# Editing a minibinder against quinolinate phosphoribosyltransferase

The target is quinolinate phosphoribosyltransferase from Gammaproteobacteria, possibly a single domain of it: MFDAYLIKENHIIACGGIRQAISTAKQLNPGKPVEVETETLAELEEAISAGADIIMLDNFSLEMMREAVKINAGRAALENSGNITLDNLKECAETGVDYISVGALTKHLKALDLSMRFKS

The starting design is a 94-residue minibinder: GASARRAAYALVGDTLRLNTKKAPIMFLLALLMYFLLVENNPLSERQMDRLKEEVIAEYRRAMGERLDEEDVAALRERLEEIRQRRIAARRAAQ

Modelled complex:
């Protein structure tokens, strides 16, 4: 998400692990949500345990997404990244993930709000 | 922030983020189709207008009696902003 501290693989390596990366990000940016990229269910469990606010599921299959939602049990926001097409969007949404991202994340992302709320 | 959590979608740089909890799936599908075709295909002005109207049609269906035509106009403007950003990105890459 555009207002969170995003932890990527190179940050994880530099810190010596996901838990250390999340802990460092929370210390350096108090009050700011922490988002971390994960590629496996083991990394997901570690990110939840370490208190990540948003967990990006990178290259998860639909079955891995369903398992991630079950393991997470609503503790963090889950965002699916990659492999989204018109043919699979509905199934991805039905897994229970909170967000689905399409396109490339770049290091120069700016928070531009081209968005719309549905009135209730 | 809180506004981003309530939004049906957000465009941040080149990334479209869809909120599966705040919008009907048919609207998200129409928006994804528009986004992908705008980004990946050179389409005529008429084809682009048709795709925009498909997104708007899903919005009208979702809102029903709650529909406000000012919100439709705002949605149309935002879809055109997405299109214009894509055209600019293509020109910069040439």
């Amino acid at each position: 998400m555009f207002d969170a501290y995003l932890i990527k693989e190179n940050h994880i390596i530099a810190c010596g692990g996901i838990r250390q990366a999340i802990s460092t990000a929370k210390q350096l940016n108090p009050g700011k949500p922490v988002e971390v990229e994960t590629e496996t269910l083991a990394e997901l469990e570690e990110a939840i345990s370490a208190g990540a606010d948003i967990i990006m599921l990178d290259n998860f299959s639909l079955e891995m997404m369903r398992e991630a939602v079950k393991i997470n049990a609503g503790r963090a926001a889950l965002e699916n990244s990659g492999n989204i097409t018109l043919d699979n969007l509905k199934e991805c949404a039905e897994t229970g993930v909170d967000y689905i991202s399409v396109g490339a994340l770049t290091k120069h992302l700016k928070a531009l709000d081209l968005s719309m709320r549905f009135k209730s | 922030g809180a506004s981003a959590r309530r939004a049906a979608y957000a465009l941040v740089g080149d990334t479209l983020r869809l909120n599966t909890k705040k919008a009907p799936i048919m609207f998200l599908l129409a928006l994804l189709m528009y986004f992908l075709l705008v980004e990946n295909n050179p389409l005529s002005e008429r084809q682009m207008d048709r795709l925009k109207e498909e997104v708007i049609a899903e919005y009208r269906r979702a809102m029903g009696e709650r529909l406000d035509e000012e919100d439709v106009a705002a949605l149309r403007e935002r879809l055109e902003e997405i299109r214009q950003r894509r055209i600019a990105a293509r020109r910069a890459a040439q």

In the starting model, the binder's second strand pairs with the target strand running from Tyr99 to Val102, and the loop after it meets target Gly96 to Asp98. The binder's first helix covers target Leu86, Leu89 and Lys90, while its first strand and other helices meet the target's tail, Leu114 to Ser120.

All structures and effects on binding here come from computer prediction, not measurement. Each mutant is built from and compared with the incumbent, the best design so far. Residues belong to the binder unless marked as the target's.

## The first helix and the target's tail

What happens with Lys22 to Ile, Ile25 to Lys and Glu81 to Trp together? Ile25 packs against target Leu89 and Lys90, while Lys22 and Glu81 only graze target Phe118 and Leu114, respectively.

Prediction: Binding is much weaker, and the model cannot place the mutant reliably. Putting a positive charge against a leucine and beside another lysine is a plausible cause, though the other edits may contribute.

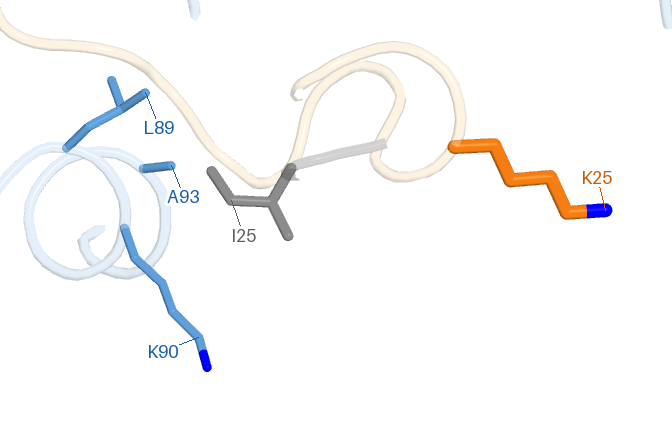
Ile25 to Lys beside target Leu89, Lys90 and Ala93, with the old side chain gray, the new one orange and target residues blue, as in all the close-ups. Throughout, dashed lines are the polar contacts of just the one model drawn; some don't hold up in repeat predictions, and the text doesn't count them.

What does Arg66 to Glu do? This loop arginine hydrogen-bonds to the backbone of target Lys119 and rests against target Ser120.

Prediction: Affinity is about the same, and the incumbent stays. Glu66 gives up those contacts and lies against target Lys119. Tolerance of a charge reversal suggests that the arginine's hold on the tail matters little.

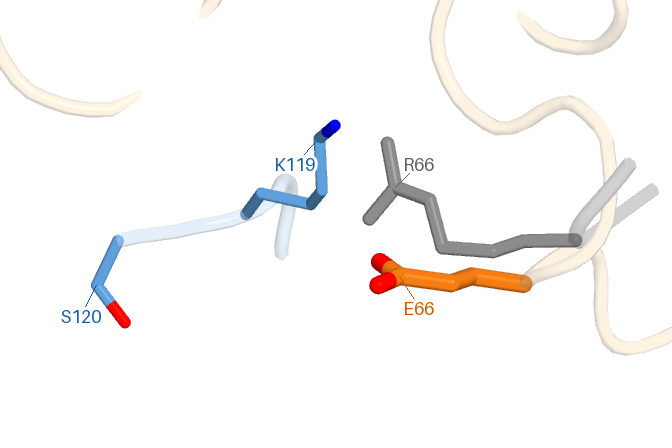
Arg66 to Glu, with target Lys119 and Ser120.

## The loops around the second strand

How does the pair Asp14 to Met and Lys21 to Thr fare? Asp14 brushes target Val102 to Ala104. Lys21 packs against target Asp98, forms a salt bridge with it and hydrogen-bonds to the backbone of target Gly96.

Prediction: The pair weakens binding, leaving no trustworthy pose. Threonine is short and uncharged, so it cannot supply the salt bridge, but this mutant does not separate that loss from the edit at position 14.

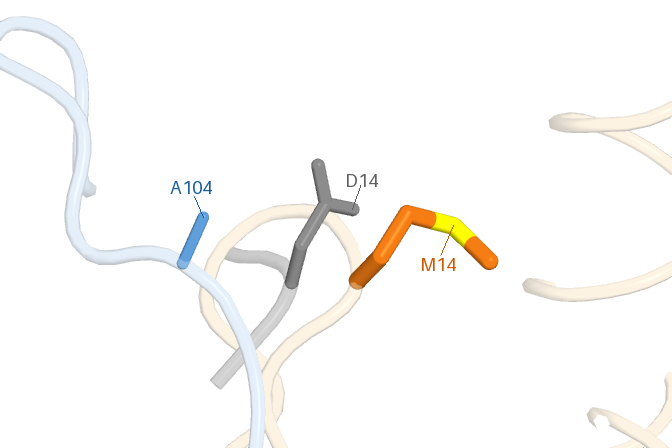
Asp14 to Met, with target Ala104.

What about Lys21 to Glu with Leu36 to His? Lys21 holds target Gly96 and Asp98, and Leu36 lightly touches target Leu86 and Val102.

Prediction: Affinity is far lower, and the binder's placement is uncertain. Glutamate would face target Asp98 with a like charge, and histidine would bring polarity to the edge of a hydrophobic patch. Both could be costly.

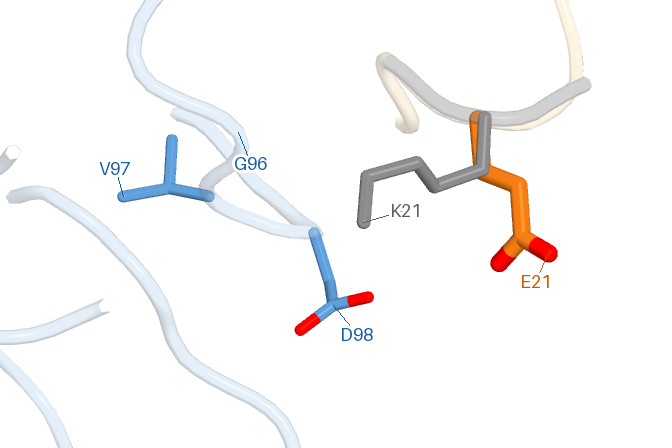
Lys21 to Glu, with target Gly96, Val97 and Asp98.

## The binder's N-terminal region, helices and Lys21 loop

What follows from Ala8 to Trp, Asp71 to Gln and Glu81 to Ile? All three face the target's tail: Ala8 has a backbone hydrogen bond with Met116 and packs on Phe118, Asp71 forms a salt bridge with Lys119, and Glu81 skims Leu114.

Prediction: These edits impair binding. The pose shifts, and none of the new residues keeps a steady contact. Leu29 reaches target Leu86 and Leu36 reaches target Leu109, apparently without making up for the disturbance.

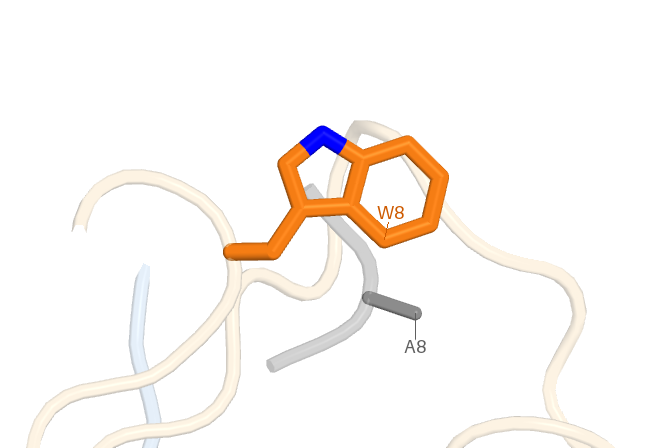
Ala8 to Trp, with no target residue close enough to be drawn.

What does Lys21 to Ser do alone? The lysine's partners are again target Gly96 and Asp98.

Prediction: Affinity is lower, with no dependable pose. Because this is a single edit, it shows that the model cares about Lys21 itself. Serine probably lacks both the reach to the target backbone and the charge to pair with the aspartate.

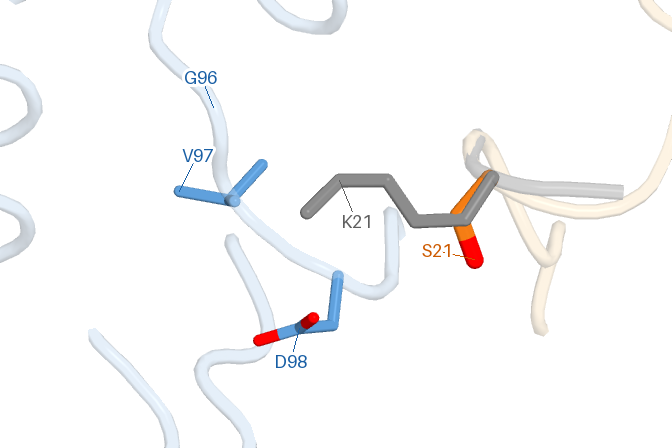
Lys21 to Ser, with target Gly96, Val97 and Asp98.

How do Arg5 to Lys and Leu28 to Trp affect binding? Arg5 has no steady target contact, and Leu28, in the first helix, just reaches target Leu89.

Prediction: Binding is greatly weakened, and no convincing complex emerges. The bulky tryptophan may crowd the interface or the binder's own fold. It is the more drastic edit, but it is not tested alone.

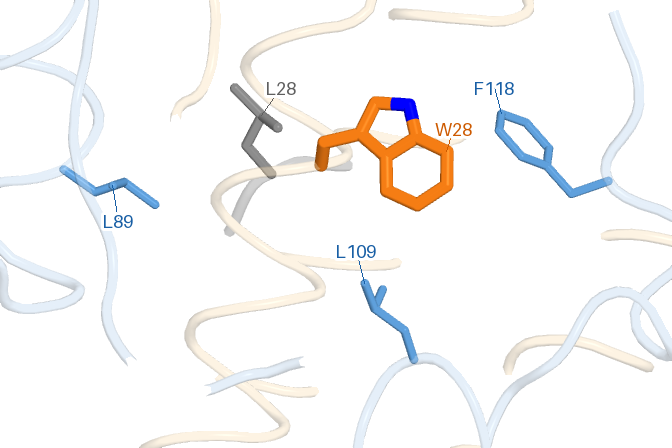
Leu28 to Trp, with target Leu89, Leu109 and Phe118.

What comes of Leu11 to Phe, Lys21 to Arg and Met63 to Arg? Leu11 packs on target Leu114, Met63 packs on target Lys119, and Lys21 links target Gly96 and Asp98.

Prediction: The mutant has lower affinity. In a shifted pose, Arg21 keeps the packing and salt bridge with target Asp98 but loses the bond to target Gly96. Phe11 and Arg63 make no lasting contact, while Met33 and Leu37 pick up target Arg117 and Leu114. Keeping the positive charge at position 21 is not enough in this combination.

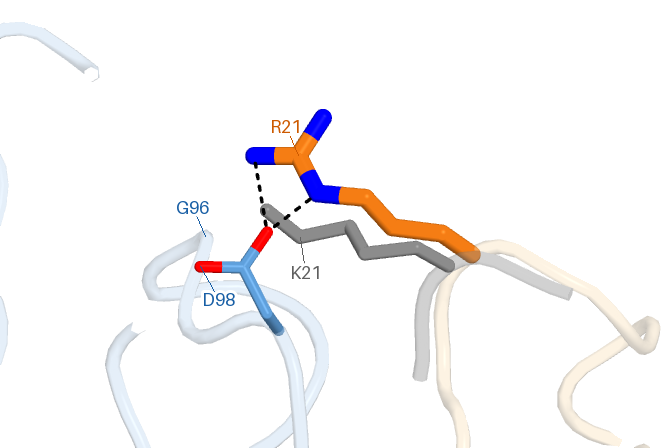
Lys21 to Arg, with target Gly96 and Asp98.

## The leucine patch and the paired strands

What is the effect of Leu29 to Arg? Leu29 sits in the first helix and packs against target Leu89.

Prediction: The edit strengthens binding, and this mutant becomes the incumbent. Arg29 only grazes target Leu86 and Leu89 here, so the contacts do not explain the gain. Arginine may suit the rim of a hydrophobic patch because its carbon chain can lie along the leucines while its charge stays in water.

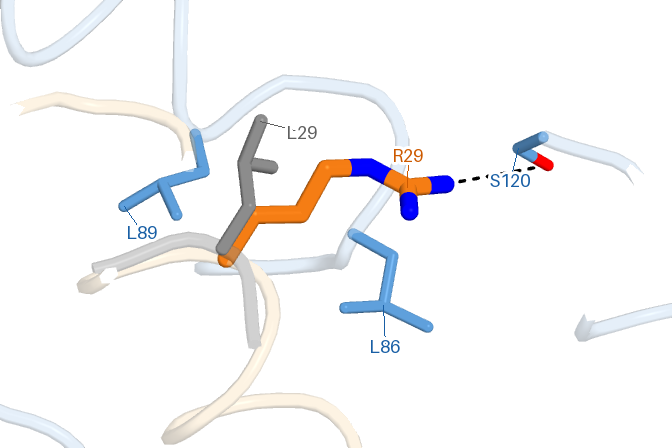
Leu29 to Arg, with target Leu86, Leu89 and Ser120.

What happens with Leu18 to Val and Lys21 to Phe? Leu18 pairs its backbone with target Ile100, and Lys21 still binds target Gly96 and Asp98.

Prediction: Affinity falls sharply, and the model settles on no reliable pose. Valine could in principle keep the backbone bond, whereas a phenylalanine side chain can make neither the hydrogen bond nor the salt bridge of lysine. That fits the serine result, although the shorter side chain at position 18 may also hurt.

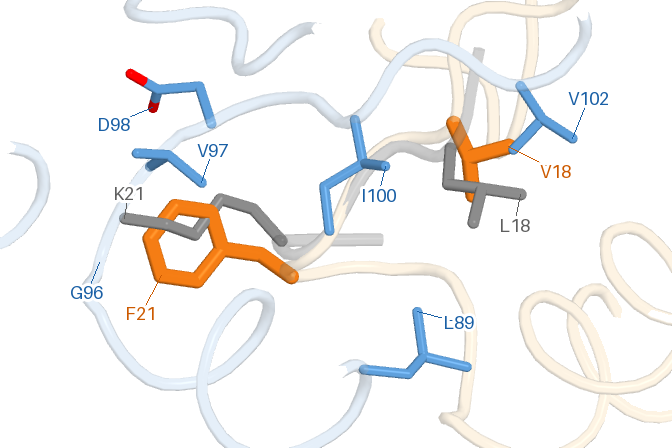
Leu18 to Val and Lys21 to Phe, with target Leu89, Gly96, Asp98, Ile100 and Val102.

How do Asp14 to Asn, Leu28 to Tyr and Glu39 to Gln fare? Asp14 is in slight contact with target Val102 to Ala104, as is Leu28 with target Leu89. Glu39 has no steady partner.

Prediction: Together they impair binding. Asn14 gains a backbone hydrogen bond with target Ala104, Gln39 packs on that same residue, and Tyr28 still only brushes target Leu89. The pose moves, with Thr20 gaining target Tyr99 and Phe35 losing target Val102. The lost hydrophobic packing may outweigh the additions.

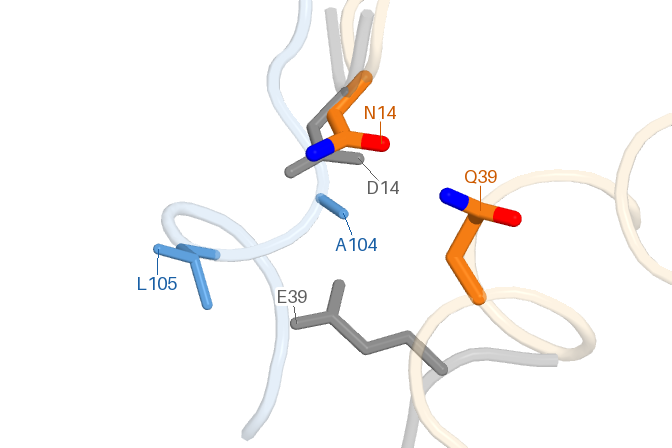
Asp14 to Asn and Glu39 to Gln, with target Ala104 and Leu105.

What about Thr15 to Ser, Glu39 to Ala and Asp49 to Glu? Thr15, in the second strand, packs on target Ser101. The two helix residues have no steady target contact.

Prediction: Affinity is higher, and all three edits pass into the new incumbent. Ser15 lightly touches target Ser101 to Ala104, while Ala39 and Glu49 make no steady contact. The interface offers no clear reason. Alanine and glutamate favor helices, so a steadier fold is possible, but no single edit can be credited.

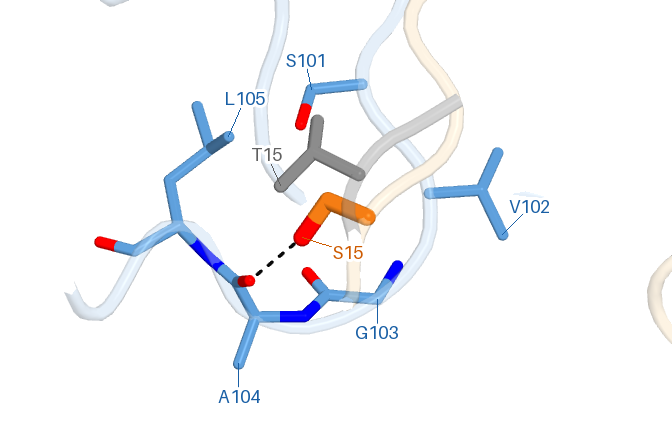
Thr15 to Ser, with target Ser101 to Leu105.

What follows from Leu16 to Val, Arg17 to Lys and Arg85 to Gly? Leu16 pairs its backbone with target Val102. Arg17 now forms salt bridges with target Glu35 and Glu79 and packs on target Tyr99, while Arg85 has no stable contact.

Prediction: Binding is far weaker. The pose shifts, though Val16 keeps the backbone bond. Lys17 retains the bridge to target Glu79 and packs on target Phe2, but loses target Glu35 and Tyr99. Arginine's broad, flat head probably spans these partners better, and glycine may also loosen the third helix.

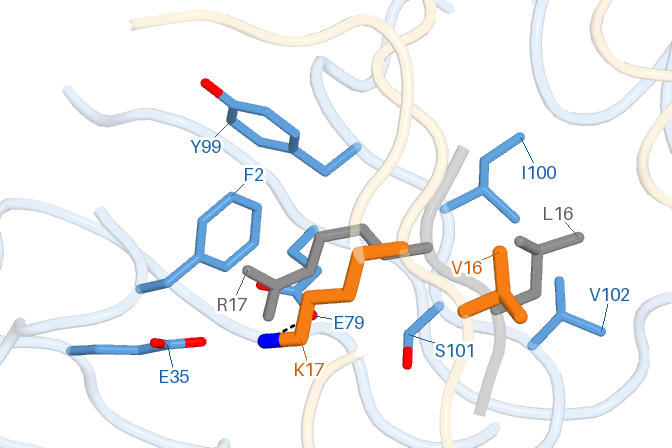
Arg17 to Lys and Leu16 to Val, with target Phe2, Glu35, Glu79, Tyr99 and Val102.

How does the design respond to Leu16 to Glu, Leu28 to Phe and Arg29 to His? Leu16 hydrogen-bonds through its backbone to target Val102, Leu28 skims target Leu89, and Arg29 in this incumbent packs on target Leu86 and Leu89.

Prediction: Affinity is much lower, and no pose can be trusted. The mutant puts a charge in the pairing strand and trades two flexible helix side chains for rings, any of which could disrupt the fit.

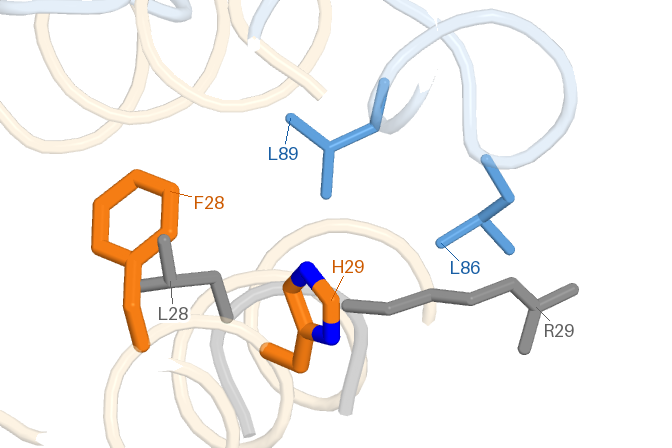
Arg29 to His and Leu28 to Phe, with target Leu86 and Leu89.

## Around target Asp98 and Tyr99

What do Lys21 to Tyr, Lys22 to Met and Arg78 to Gln do? Lys21 has its usual bonds to target Gly96 and Asp98, and the other two have no steady contact.

Prediction: They severely impair binding. Tyr21 merely grazes target Asp98, and Thr20 stops packing on it. Contacts appear elsewhere: Met22 brushes target Phe118, Gln78 bonds to the backbone of target Ser115 and packs on target Met116, and Arg5, Arg6 and Tyr9 also find partners. These additions, mostly on the tail, seem a poor exchange for the hold on target Asp98.

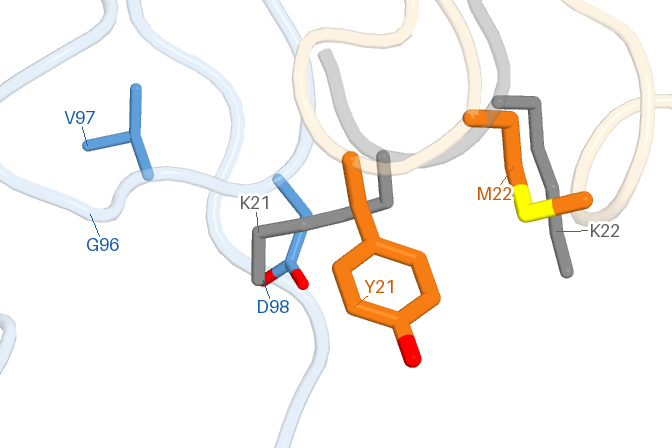
Lys21 to Tyr and Lys22 to Met, with target Gly96, Val97 and Asp98.

What happens with Arg5 to Asp and Glu81 to His? Neither residue, one near the N-terminus and one in the third helix, has a steady target contact in the incumbent.

Prediction: The pair improves binding and is carried forward in the new incumbent. Asp5 only just reaches target Tyr99, and His81 has no steady partner. These contacts account for little, and the benefit cannot be assigned to either edit.

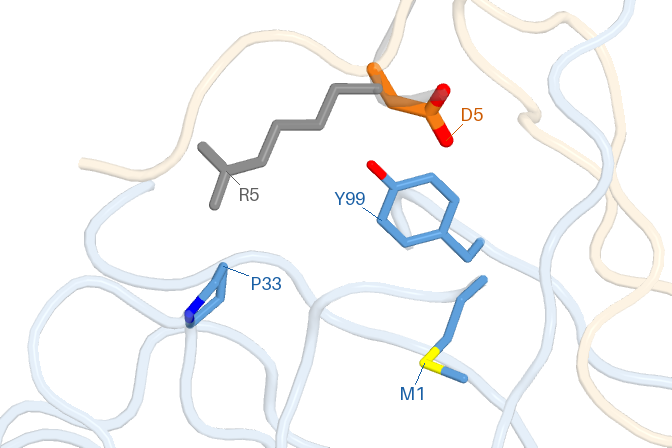
Arg5 to Asp, with target Met1, Pro33 and Tyr99.

What does Thr20 to Pro do? Thr20 packs on target Ala93, Asp98 and Ile100 and hydrogen-bonds to the backbone of target Val97 and Asp98.

Prediction: Affinity is essentially unchanged, so the incumbent stays. The pose shifts, and Pro20 keeps the packing on target Ala93 and Ile100 without the hydrogen bonds. Nonpolar packing may be the main job here, or proline's rigidity may offset the lost bonds.

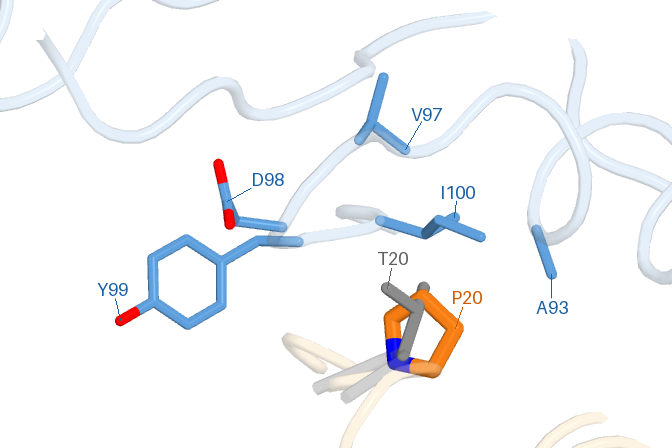
Thr20 to Pro, with target Ala93 and Val97 to Ile100.

## The third helix and the strand faces

How does Ala74 to His fare? Ala74 lies in the third helix with no steady target contact.

Prediction: Binding is about as strong as before, and the edit is not kept. His74 also stays clear of the target, which probably explains the indifference.

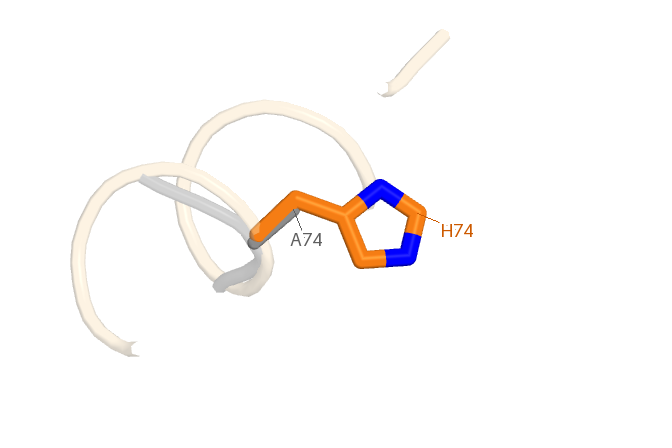
Ala74 to His, with no target residue near enough to be drawn.

What comes of Leu11 to Phe, Leu16 to Phe and Leu28 to Met? Leu11 has no steady contact in this incumbent, Leu16 pairs with target Val102, and Leu28 grazes target Leu89.

Prediction: This mutant weakens binding. Phe16 keeps the backbone bond, Phe11 finds no partner, and Met28 brushes target Leu89 and Ala93. As the pose shifts, Ala10, Arg17 and Leu18 gain target Phe2, Met1 and Val102, respectively, but Lys21 stops packing on target Asp98. The larger side chains may push the binder off its preferred seat.

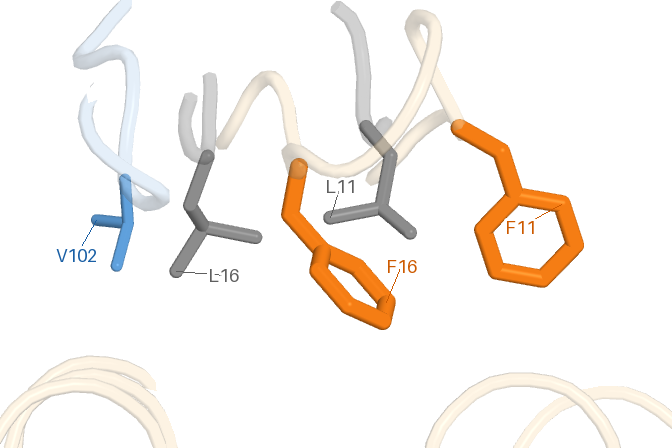
Leu16 to Phe and Leu11 to Phe, with target Val102.

## What this target wants from a binder

The best design overall carries Arg5 to Asp, Thr15 to Ser, Leu29 to Arg, Glu39 to Ala, Asp49 to Glu and Glu81 to His: GASADRAAYALVGDSLRLNTKKAPIMFLRALLMYFLLVANNPLSERQMERLKEEVIAEYRRAMGERLDEEDVAALRERLEHIRQRRIAARRAAQ

Its predicted affinity is far higher than that of the starting design, and its interface is modelled with confidence.

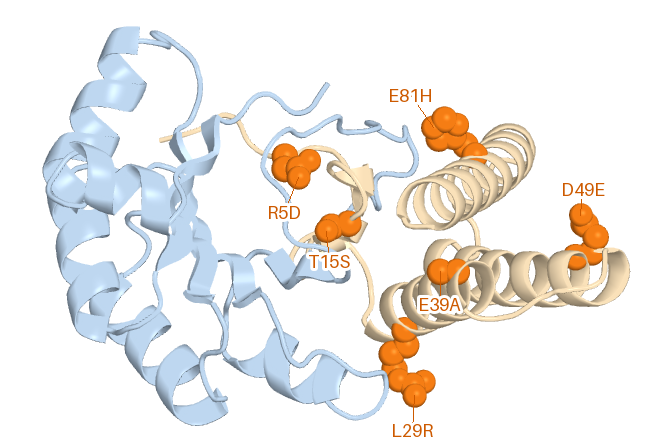
The final complex, with the target pale blue, the binder pale orange and the side chains that differ from the start as orange spheres.

The predictions favor a strand that pairs, through the backbones of Leu16 and Leu18, with target Val102 and Ile100. Arg17 supplies a broad positive group for target Glu35 and Glu79 and packs on target Phe2 and Tyr99, flanked by Val12 and Asn19. Position 20 takes a compact side chain, threonine or proline, against target Ala93 and Ile100. Position 21 favors lysine, reaching both target Gly96 and Asp98. Every mutant replacing it has lower predicted affinity, though only serine is tested alone.

On the first helix, the predictions favor hydrophobic Ile25, Leu32, Met33 and Phe35 over target Leu86, Leu89 and Val102, with arginine preferred to leucine at position 29. The final interface has no steady contact with the target's tail, so added contacts there look like a poor investment.

The predictions argue against removing the charge at position 21 and, on the weaker evidence of combined edits, against a charge at 25, lysine at 17, aromatic rings at 28 and replacements for Leu16.